Side-chain replacements in a nanobody against a Rho-binding antiterminator

The target is a Rho-binding antiterminator from Bacteroidota: MDKPYVPISCSFYDYLEQAATLGTEAEVEFKEGDNAAKVVSRIKTLTIKDKVEYMVLENGQHIRLDFLISFDGKPLPKAC

Starting nanobody, numbered sequentially rather than by an antibody scheme: EVQLVESGGGLVQAGGSLRLSCVASGITISNDIMAWYRQPPGNERDWVATIDDDDGYYADSVKGRFTVSRDNAKNTLYLQMNSLEPEDTATYYCWDLPNHIWGQGTLVTVSS

A model of the two together, with the target as the first chain:
């Protein structure tokens, strides 16, 4: 089975939304295939398309929120 | 049965052009956020371009030279690569983000 989207916690979503509003530049760690990737960026926006949530980085790279490992050193909480 | 298949890779001289195709089967990609990644020999996969509806986003290293597009009638994603450089040599993959499906890749070799 492919990896269907699993929504992240509401509190972590709110945290990311706040970071986007404040223009926080931070290290974003996320899954990319079988490996982890890291970039330093501000969040340009958060977007939802067909019930899947994405982080859009300043350069336009899109990351599914459920593939995040950490943001600004804060690990993604496990989904409830 | 659900798969993405890349094609159009090959050997090309520096300064040349190629168009890569990514044909989807078993799924419809018309509204999906799709991306192209590349893996240079001996290196990790790097993000190349993303398409959301008709909006294209590009890594700095390819901006102005590459164009991502799609043909919903053919269920196909494209990457037009112009002004190719030896540093563009890599295996190119397409990725359907909402379904989390990767293609098997197509090799592009740019000779100097």
């Amino acid at each position: 089975m492919d990896k269907p989207y699993v929504p992240i916690s509401c509190s972590f979503y709110d945290y990311l939304e706040q970071a986007a509003t404040l223009g926080t530049e931070a290290e974003v760690e996320f899954k990319e295939g079988d490996n982890a990737a890291k970039v330093v960026s501000r969040i340009k926006t958060l977007t939802i398309k067909d019930k899947v949530e994405y982080m859009v980085l300043e350069n336009g790279q899109h990351i599914r929120l459920d593939f995040l490992i950490s943001f600004d050193g804060k690990p993604l909480p496990k989904a409830c | 049965e659900v798969q993405l298949v890349e094609s159009g890779g090959g050997l090309v001289q520096a300064g040349g052009s190629l168009r890569l195709s990514c044909v989807a089967s078993g799924i419809t990609i018309s509204n999906d956020i799709m991306a192209w990644y590349r893996q240079p020999p001996g290196n990790e996969r790097d993000w190349v371009a993303t398409i959301d509806d008709d909006d294209g986003y590009y890594a700095d290293s390819v901006k102005g030279r590459f164009t991502v597009s799609r043909d919903n009638a053919k269920n196909t994603l494209y990457l037009q690569m112009n002004s190719l450089e030896p540093e563009d040599t890599a295996t190119y993959y397409c990725w359907d983000l909402p379904n989390h499906i990767w293609g098997q890749g197509t090799l592009v070799t740019v000779s100097s």

All structures and binding effects described here are predicted by computer, not measured in a laboratory.

1. The first variant has tryptophan in place of Pro98, a CDR3 residue whose backbone hydrogen-bonds to target Arg64. Predicted affinity falls sharply from that of the starting design, which remains the parent. Trp98 reaches target Met1, Asp50 and Val52, but binder Leu97 loses its own backbone bond to Arg64. The large ring may displace the loop.

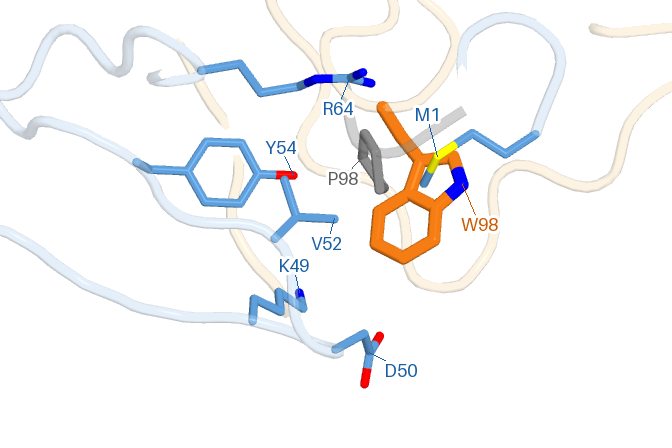
Tryptophan in place of Pro98 near target Met1, Asp50 and Arg64, with the old side chain gray, the new one orange and target residues blue. The close-ups each come from a single predicted structure, whose polar contacts are dashed; some don't hold up in repeat predictions, and the text doesn't count them.

2. Threonine in place of Pro98 is paired with tyrosine in place of CDR1's Ile33, which packs against target Lys49, Tyr54 and His62. By the model, this variant is far less likely to bind. Tyr33 keeps those partners and Thr98 hydrogen-bonds to Tyr54, but binder Asn31 and Asp52 lose their bonds to Lys49, a possible cost.

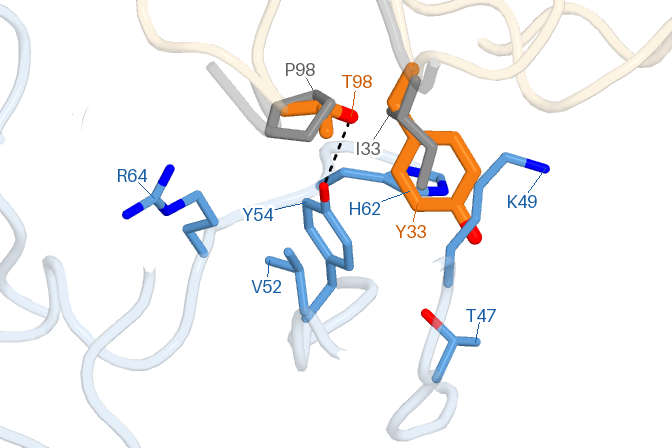
Tyrosine at 33 and threonine at 98, with target Lys49, Tyr54, His62 and Arg64.

3. Aspartate goes in place of Ile33, and glycine in place of Asp52, a CDR2 residue salt-bridged to target Lys49. Predicted binding is greatly reduced, and no reliable complex emerges. Giving up hydrophobic packing and a charge pair together could be responsible.

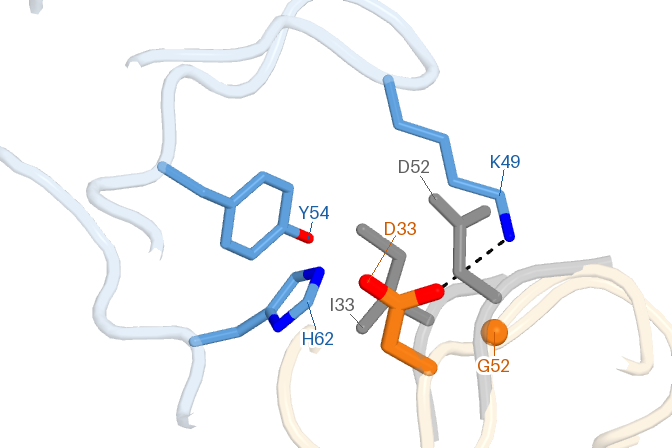
Aspartate at 33 and glycine at 52, with target Lys49, Tyr54 and His62.

4. This variant carries tryptophan in place of Ile33, asparagine in place of Thr50, leucine in place of Asp52 and isoleucine in place of Leu97. In the parent, Thr50 rests on target His62, and Leu97 on both His62 and Tyr54. Predicted affinity drops steeply. The binding position is too uncertain to trace the loss to any one replacement.

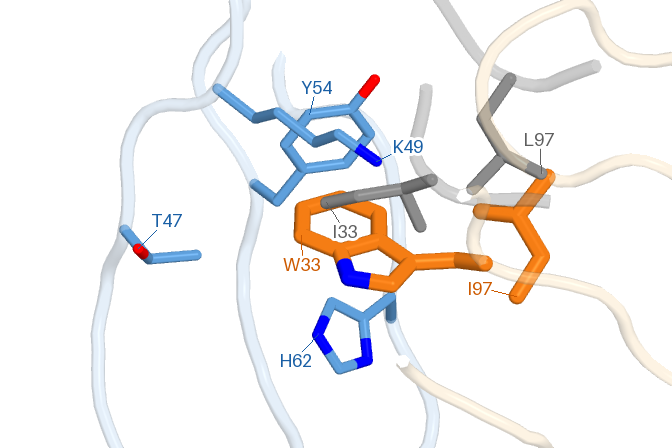
Tryptophan at 33 and isoleucine at 97, with target Lys49, Tyr54 and His62.

5. Phenylalanine in place of Tyr58 removes a hydroxyl from a CDR2 residue that only grazes target Asn59. Predicted binding is essentially unchanged, and the parent stays. Phe58 is equally peripheral, so the hydroxyl seems dispensable.

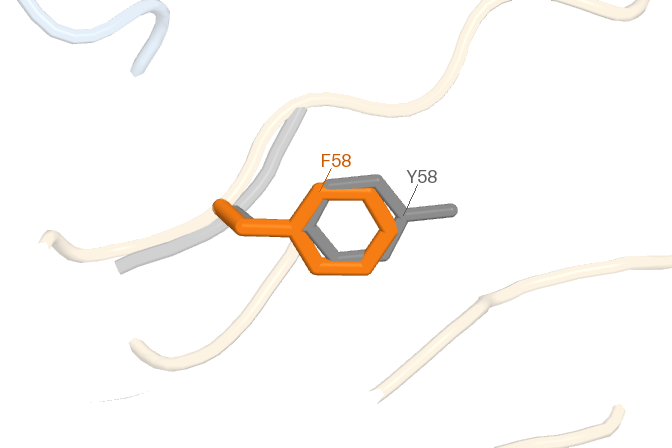
Phenylalanine in place of Tyr58, with no target residue near enough to draw.

6. Next comes leucine in place of Trp95, which lies against target Phe67 from CDR3. Predicted affinity holds about level, and the replacement is not kept. Leu95 finds no lasting partner, while binder His100 gains a hydrogen bond to target Asp2. The aromatic pairing apparently matters little.

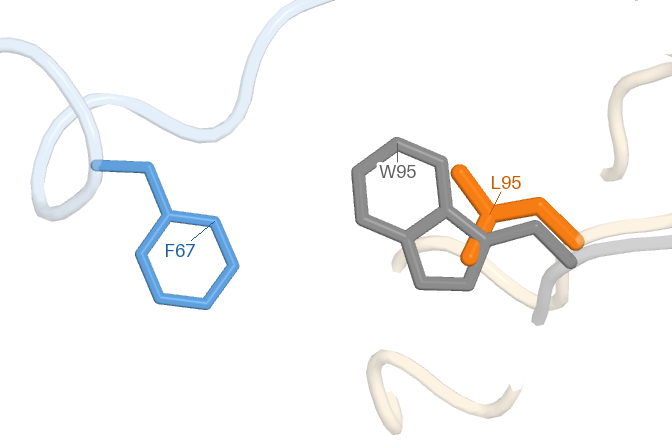
Leucine in place of Trp95, beside target Phe67.

7. The variant has threonine in place of both Leu97 and Pro98, whose backbones bond to target Arg64. Predicted affinity rises, making this the new parent. Thr97 gives up its backbone bond but still packs on target Tyr54 and His62, while Thr98 keeps its own and adds a hydrogen bond to Tyr54. Binder Trp95 shifts from Phe67 to target Glu32 and Gly33. Two compact, polar side chains may seat the loop better.

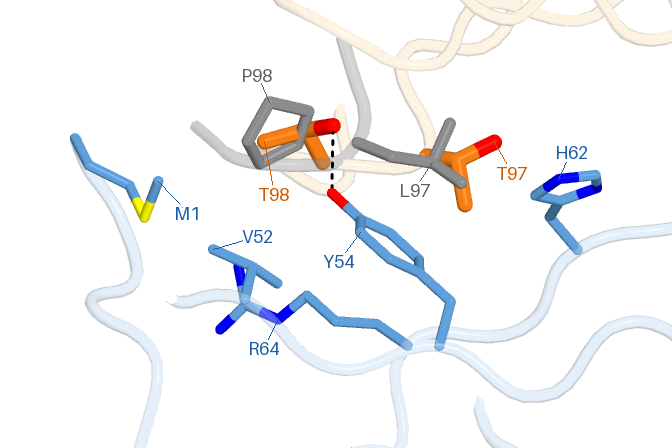
Threonines at 97 and 98, with target Tyr54, His62 and Arg64.

8. Glutamine in place of Ile33 accompanies alanine in place of Tyr57, a CDR2 residue covering target Gly60 and His62. The model finds binding much less likely and cannot place the nanobody with confidence. Both replacements strip nonpolar surface from around His62, which may explain the loss.

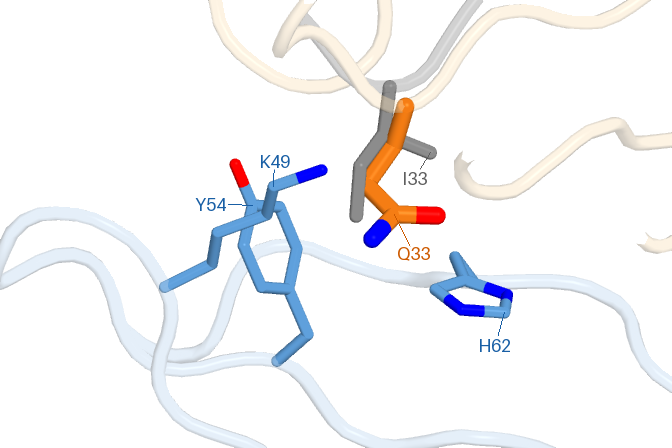
Glutamine in place of Ile33, with target Lys49, Tyr54 and His62.

9. Glutamine in place of Asn99 lengthens a CDR3 side chain that brushes target Met1, Asp2, Lys3 and Arg64. Predicted binding is improved, and this variant becomes the parent. Gln99 packs against Met1, and binder His100 moves its packing from target Lys31 to Gly33. The extra methylene probably supplies the needed reach.

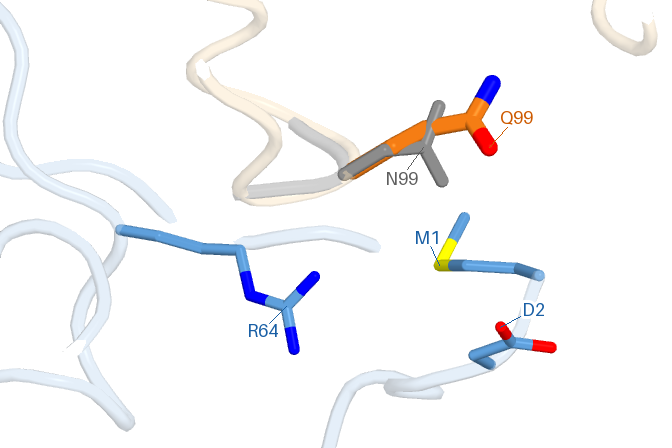
Glutamine in place of Asn99, with target Met1, Asp2 and Arg64.

10. Tyrosine in place of Ile33 returns, now with leucine in place of Ile101, a CDR3 residue with no stable target contact. Predicted affinity scarcely moves, so the parent is retained. Tyr33 has the same partners as isoleucine, and binder Asp52 trades its salt bridge with target Lys49 for a hydrogen bond and packing with His62. The exchange may be roughly even.

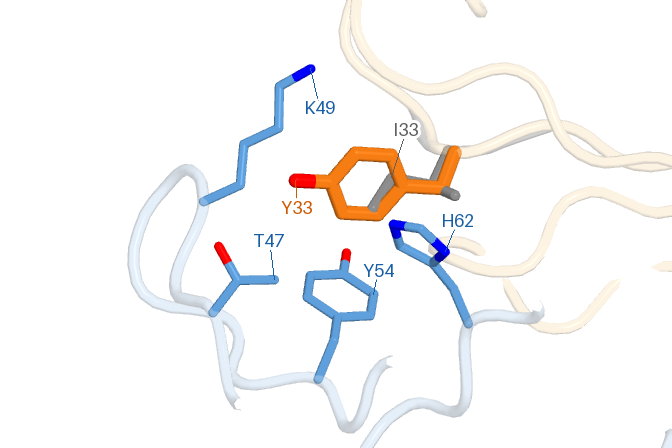
Tyrosine in place of Ile33, with target Thr47, Lys49, Tyr54 and His62.

11. Here phenylalanine stands in place of Asn31, leucine in place of Ile33, lysine in place of Thr98 and tyrosine in place of His100. In the parent, Asn31 skims target Lys49 and Asp50, while His100 bonds to target Lys3 and Gly33 and packs on Phe67. Predicted binding is heavily reduced. Lys98 forms a salt bridge with Asp50 and Tyr100 packs broadly, but the bond from position 98 to target Tyr54 disappears, as does binder Thr97's contact with His62. Those losses may outweigh the gains.

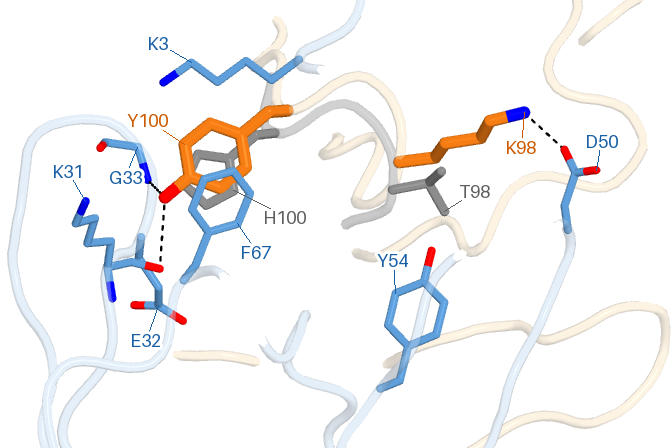
Lysine at 98 and tyrosine at 100, with target Lys3, Gly33, Asp50, Tyr54 and Phe67.

12. Tyrosine in place of Ile33 and leucine in place of Ile101 are joined by glycine in place of Asp55 and threonine in place of Tyr58, two CDR2 residues with little or no target contact. This variant is more likely to bind, by the model, and all four replacements pass to the new parent. Tyr33 now also reaches target Thr47, binder Ser30 makes a backbone bond to Lys49, and Asp52 again turns to His62. Only Gly55 and Thr58 distinguish this from variant 10, and neither gains a contact, so they may act through loop shape.

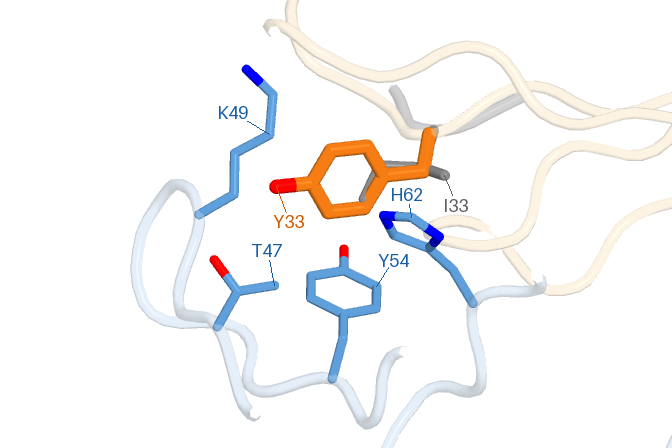
Tyrosine in place of Ile33, among target Thr47, Lys49, Tyr54 and His62.

13. Leucine in place of Thr97 restores the original residue against target Tyr54 and His62. Predicted affinity falls a long way. Leu97 touches both, yet binder Ser30 loses target Lys49 and Tyr33 loses Thr47. The larger side chain may push CDR1 out of position. Variant 2 also combined Leu97 with Tyr33 and Thr98, and fared similarly.

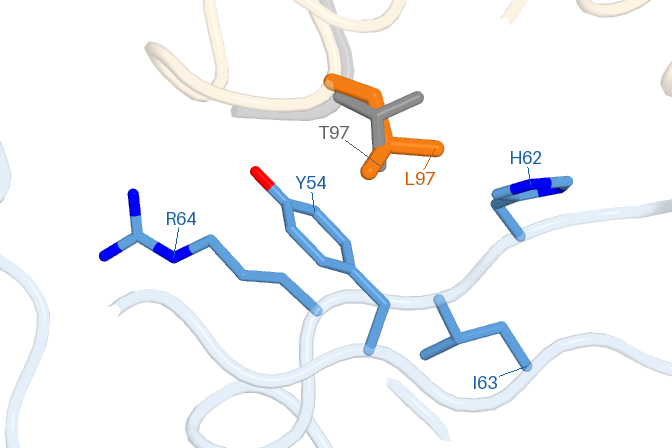
Leucine in place of Thr97, with target Tyr54, His62 and Arg64.

14. The replacements are leucine in place of Asn31, arginine in place of both Tyr33 and Thr97, and glutamate in place of Tyr57, which now packs only on target Gly60. Binding becomes far less likely in the model, with no dependable arrangement of the two chains. Two long, positive side chains plausibly suit the Tyr54 and His62 patch poorly, with target Lys49 and Arg64 nearby.

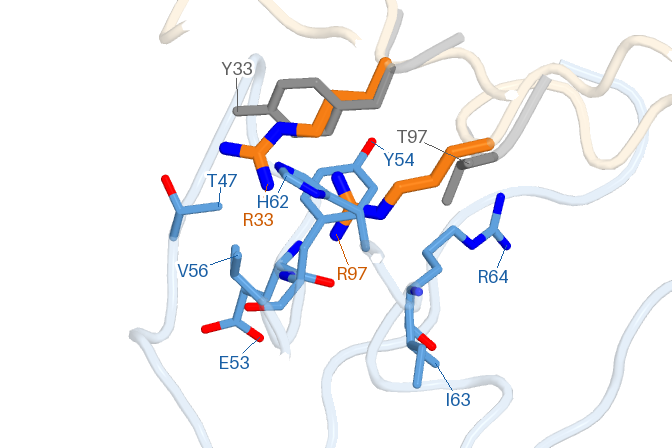
Arginines at 33 and 97, laid onto the parent's pose, with target Thr47, Tyr54, His62 and Arg64.

15. Phenylalanine in place of Thr97 offers an aromatic ring to target Tyr54 and His62. Predicted binding is strongly reduced. Phe97 packs on both and recovers the backbone bond to target Arg64, but the same two CDR1 contacts vanish as with leucine, along with binder Tyr37's bond to target Gln61. Bulk again looks the likely cause.

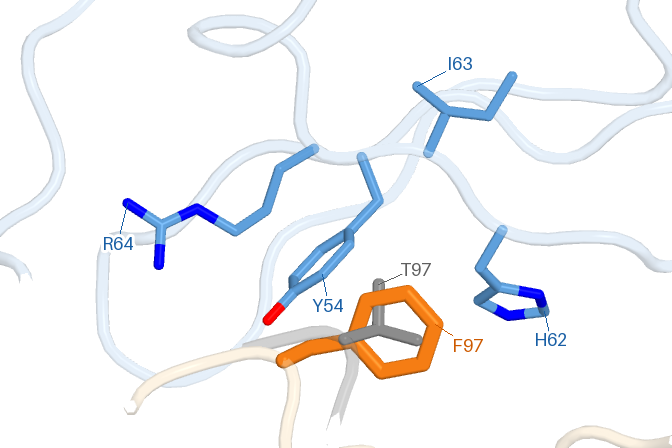
Phenylalanine in place of Thr97, with target Tyr54, His62 and Arg64.

16. This variant has threonine in place of Asn31, valine in place of both Tyr33 and Thr58, and serine in place of Asp52. Of the old residues, Tyr33 and Asp52 make the substantial contacts, both including target His62. Predicted affinity falls. Val33 misses target Thr47 and Lys49, and Ser52 hardly meets His62, suggesting that these side chains are too short.

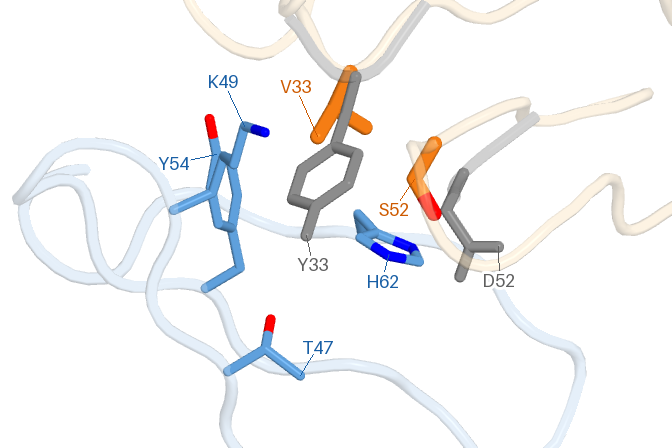
Valine at 33 and serine at 52, with target Thr47, Lys49, Tyr54 and His62.

17. Isoleucine in place of Thr98 keeps the branched shape but removes the hydroxyl that bonds to target Tyr54. By the model, the variant is much less likely to bind. Ile98 packs on target Met1 and Val52, while binder Thr97 loses His62 and Ser30 loses Lys49. As with tryptophan, added hydrophobic contact seems a poor substitute for a compact fit.

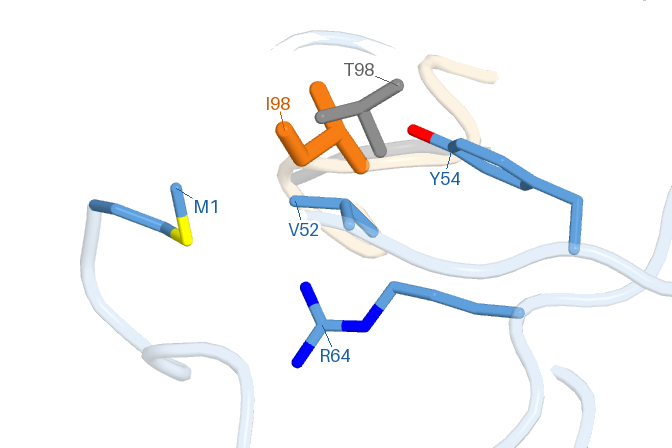
Isoleucine in place of Thr98, with target Met1, Val52, Tyr54 and Arg64.

Variant 12 is the best overall, with a confidently modelled interface and predicted binding far better than the start. It carries Tyr33, Gly55, Thr58, Thr97, Thr98, Gln99 and Leu101: EVQLVESGGGLVQAGGSLRLSCVASGITISNDYMAWYRQPPGNERDWVATIDDDGGYTADSVKGRFTVSRDNAKNTLYLQMNSLEPEDTATYYCWDTTQHLWGQGTLVTVSS

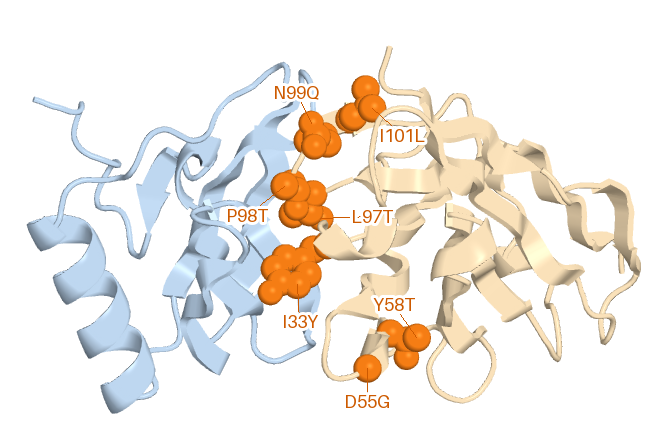
The final complex, with the target pale blue, the binder pale orange and side chains that differ from the start as orange spheres.

The predictions favor a binder centered on target Tyr54 and His62, with small residues in CDR3: threonine at 97 for packing, and threonine at 98 to bond with Tyr54 and, through its backbone, Arg64. Glutamine at 99 reaches target Met1. Binder position 33 suits isoleucine or tyrosine, the latter in a suitable loop context. The favored design also keeps Asp52 on target His62, Asp53 paired with Lys49, Tyr57 over Gly60 and His100 against Lys3, Gly33 and Phe67. Its framework residues Tyr37 and Trp47, never varied, hold target Glu32 and Asn59 through Gln61.

The predictions disfavor large hydrophobic residues at binder positions 97 and 98, even when they add contacts. Charged or small polar residues at 33, and glutamine there, also fare badly, though they appear only alongside other replacements.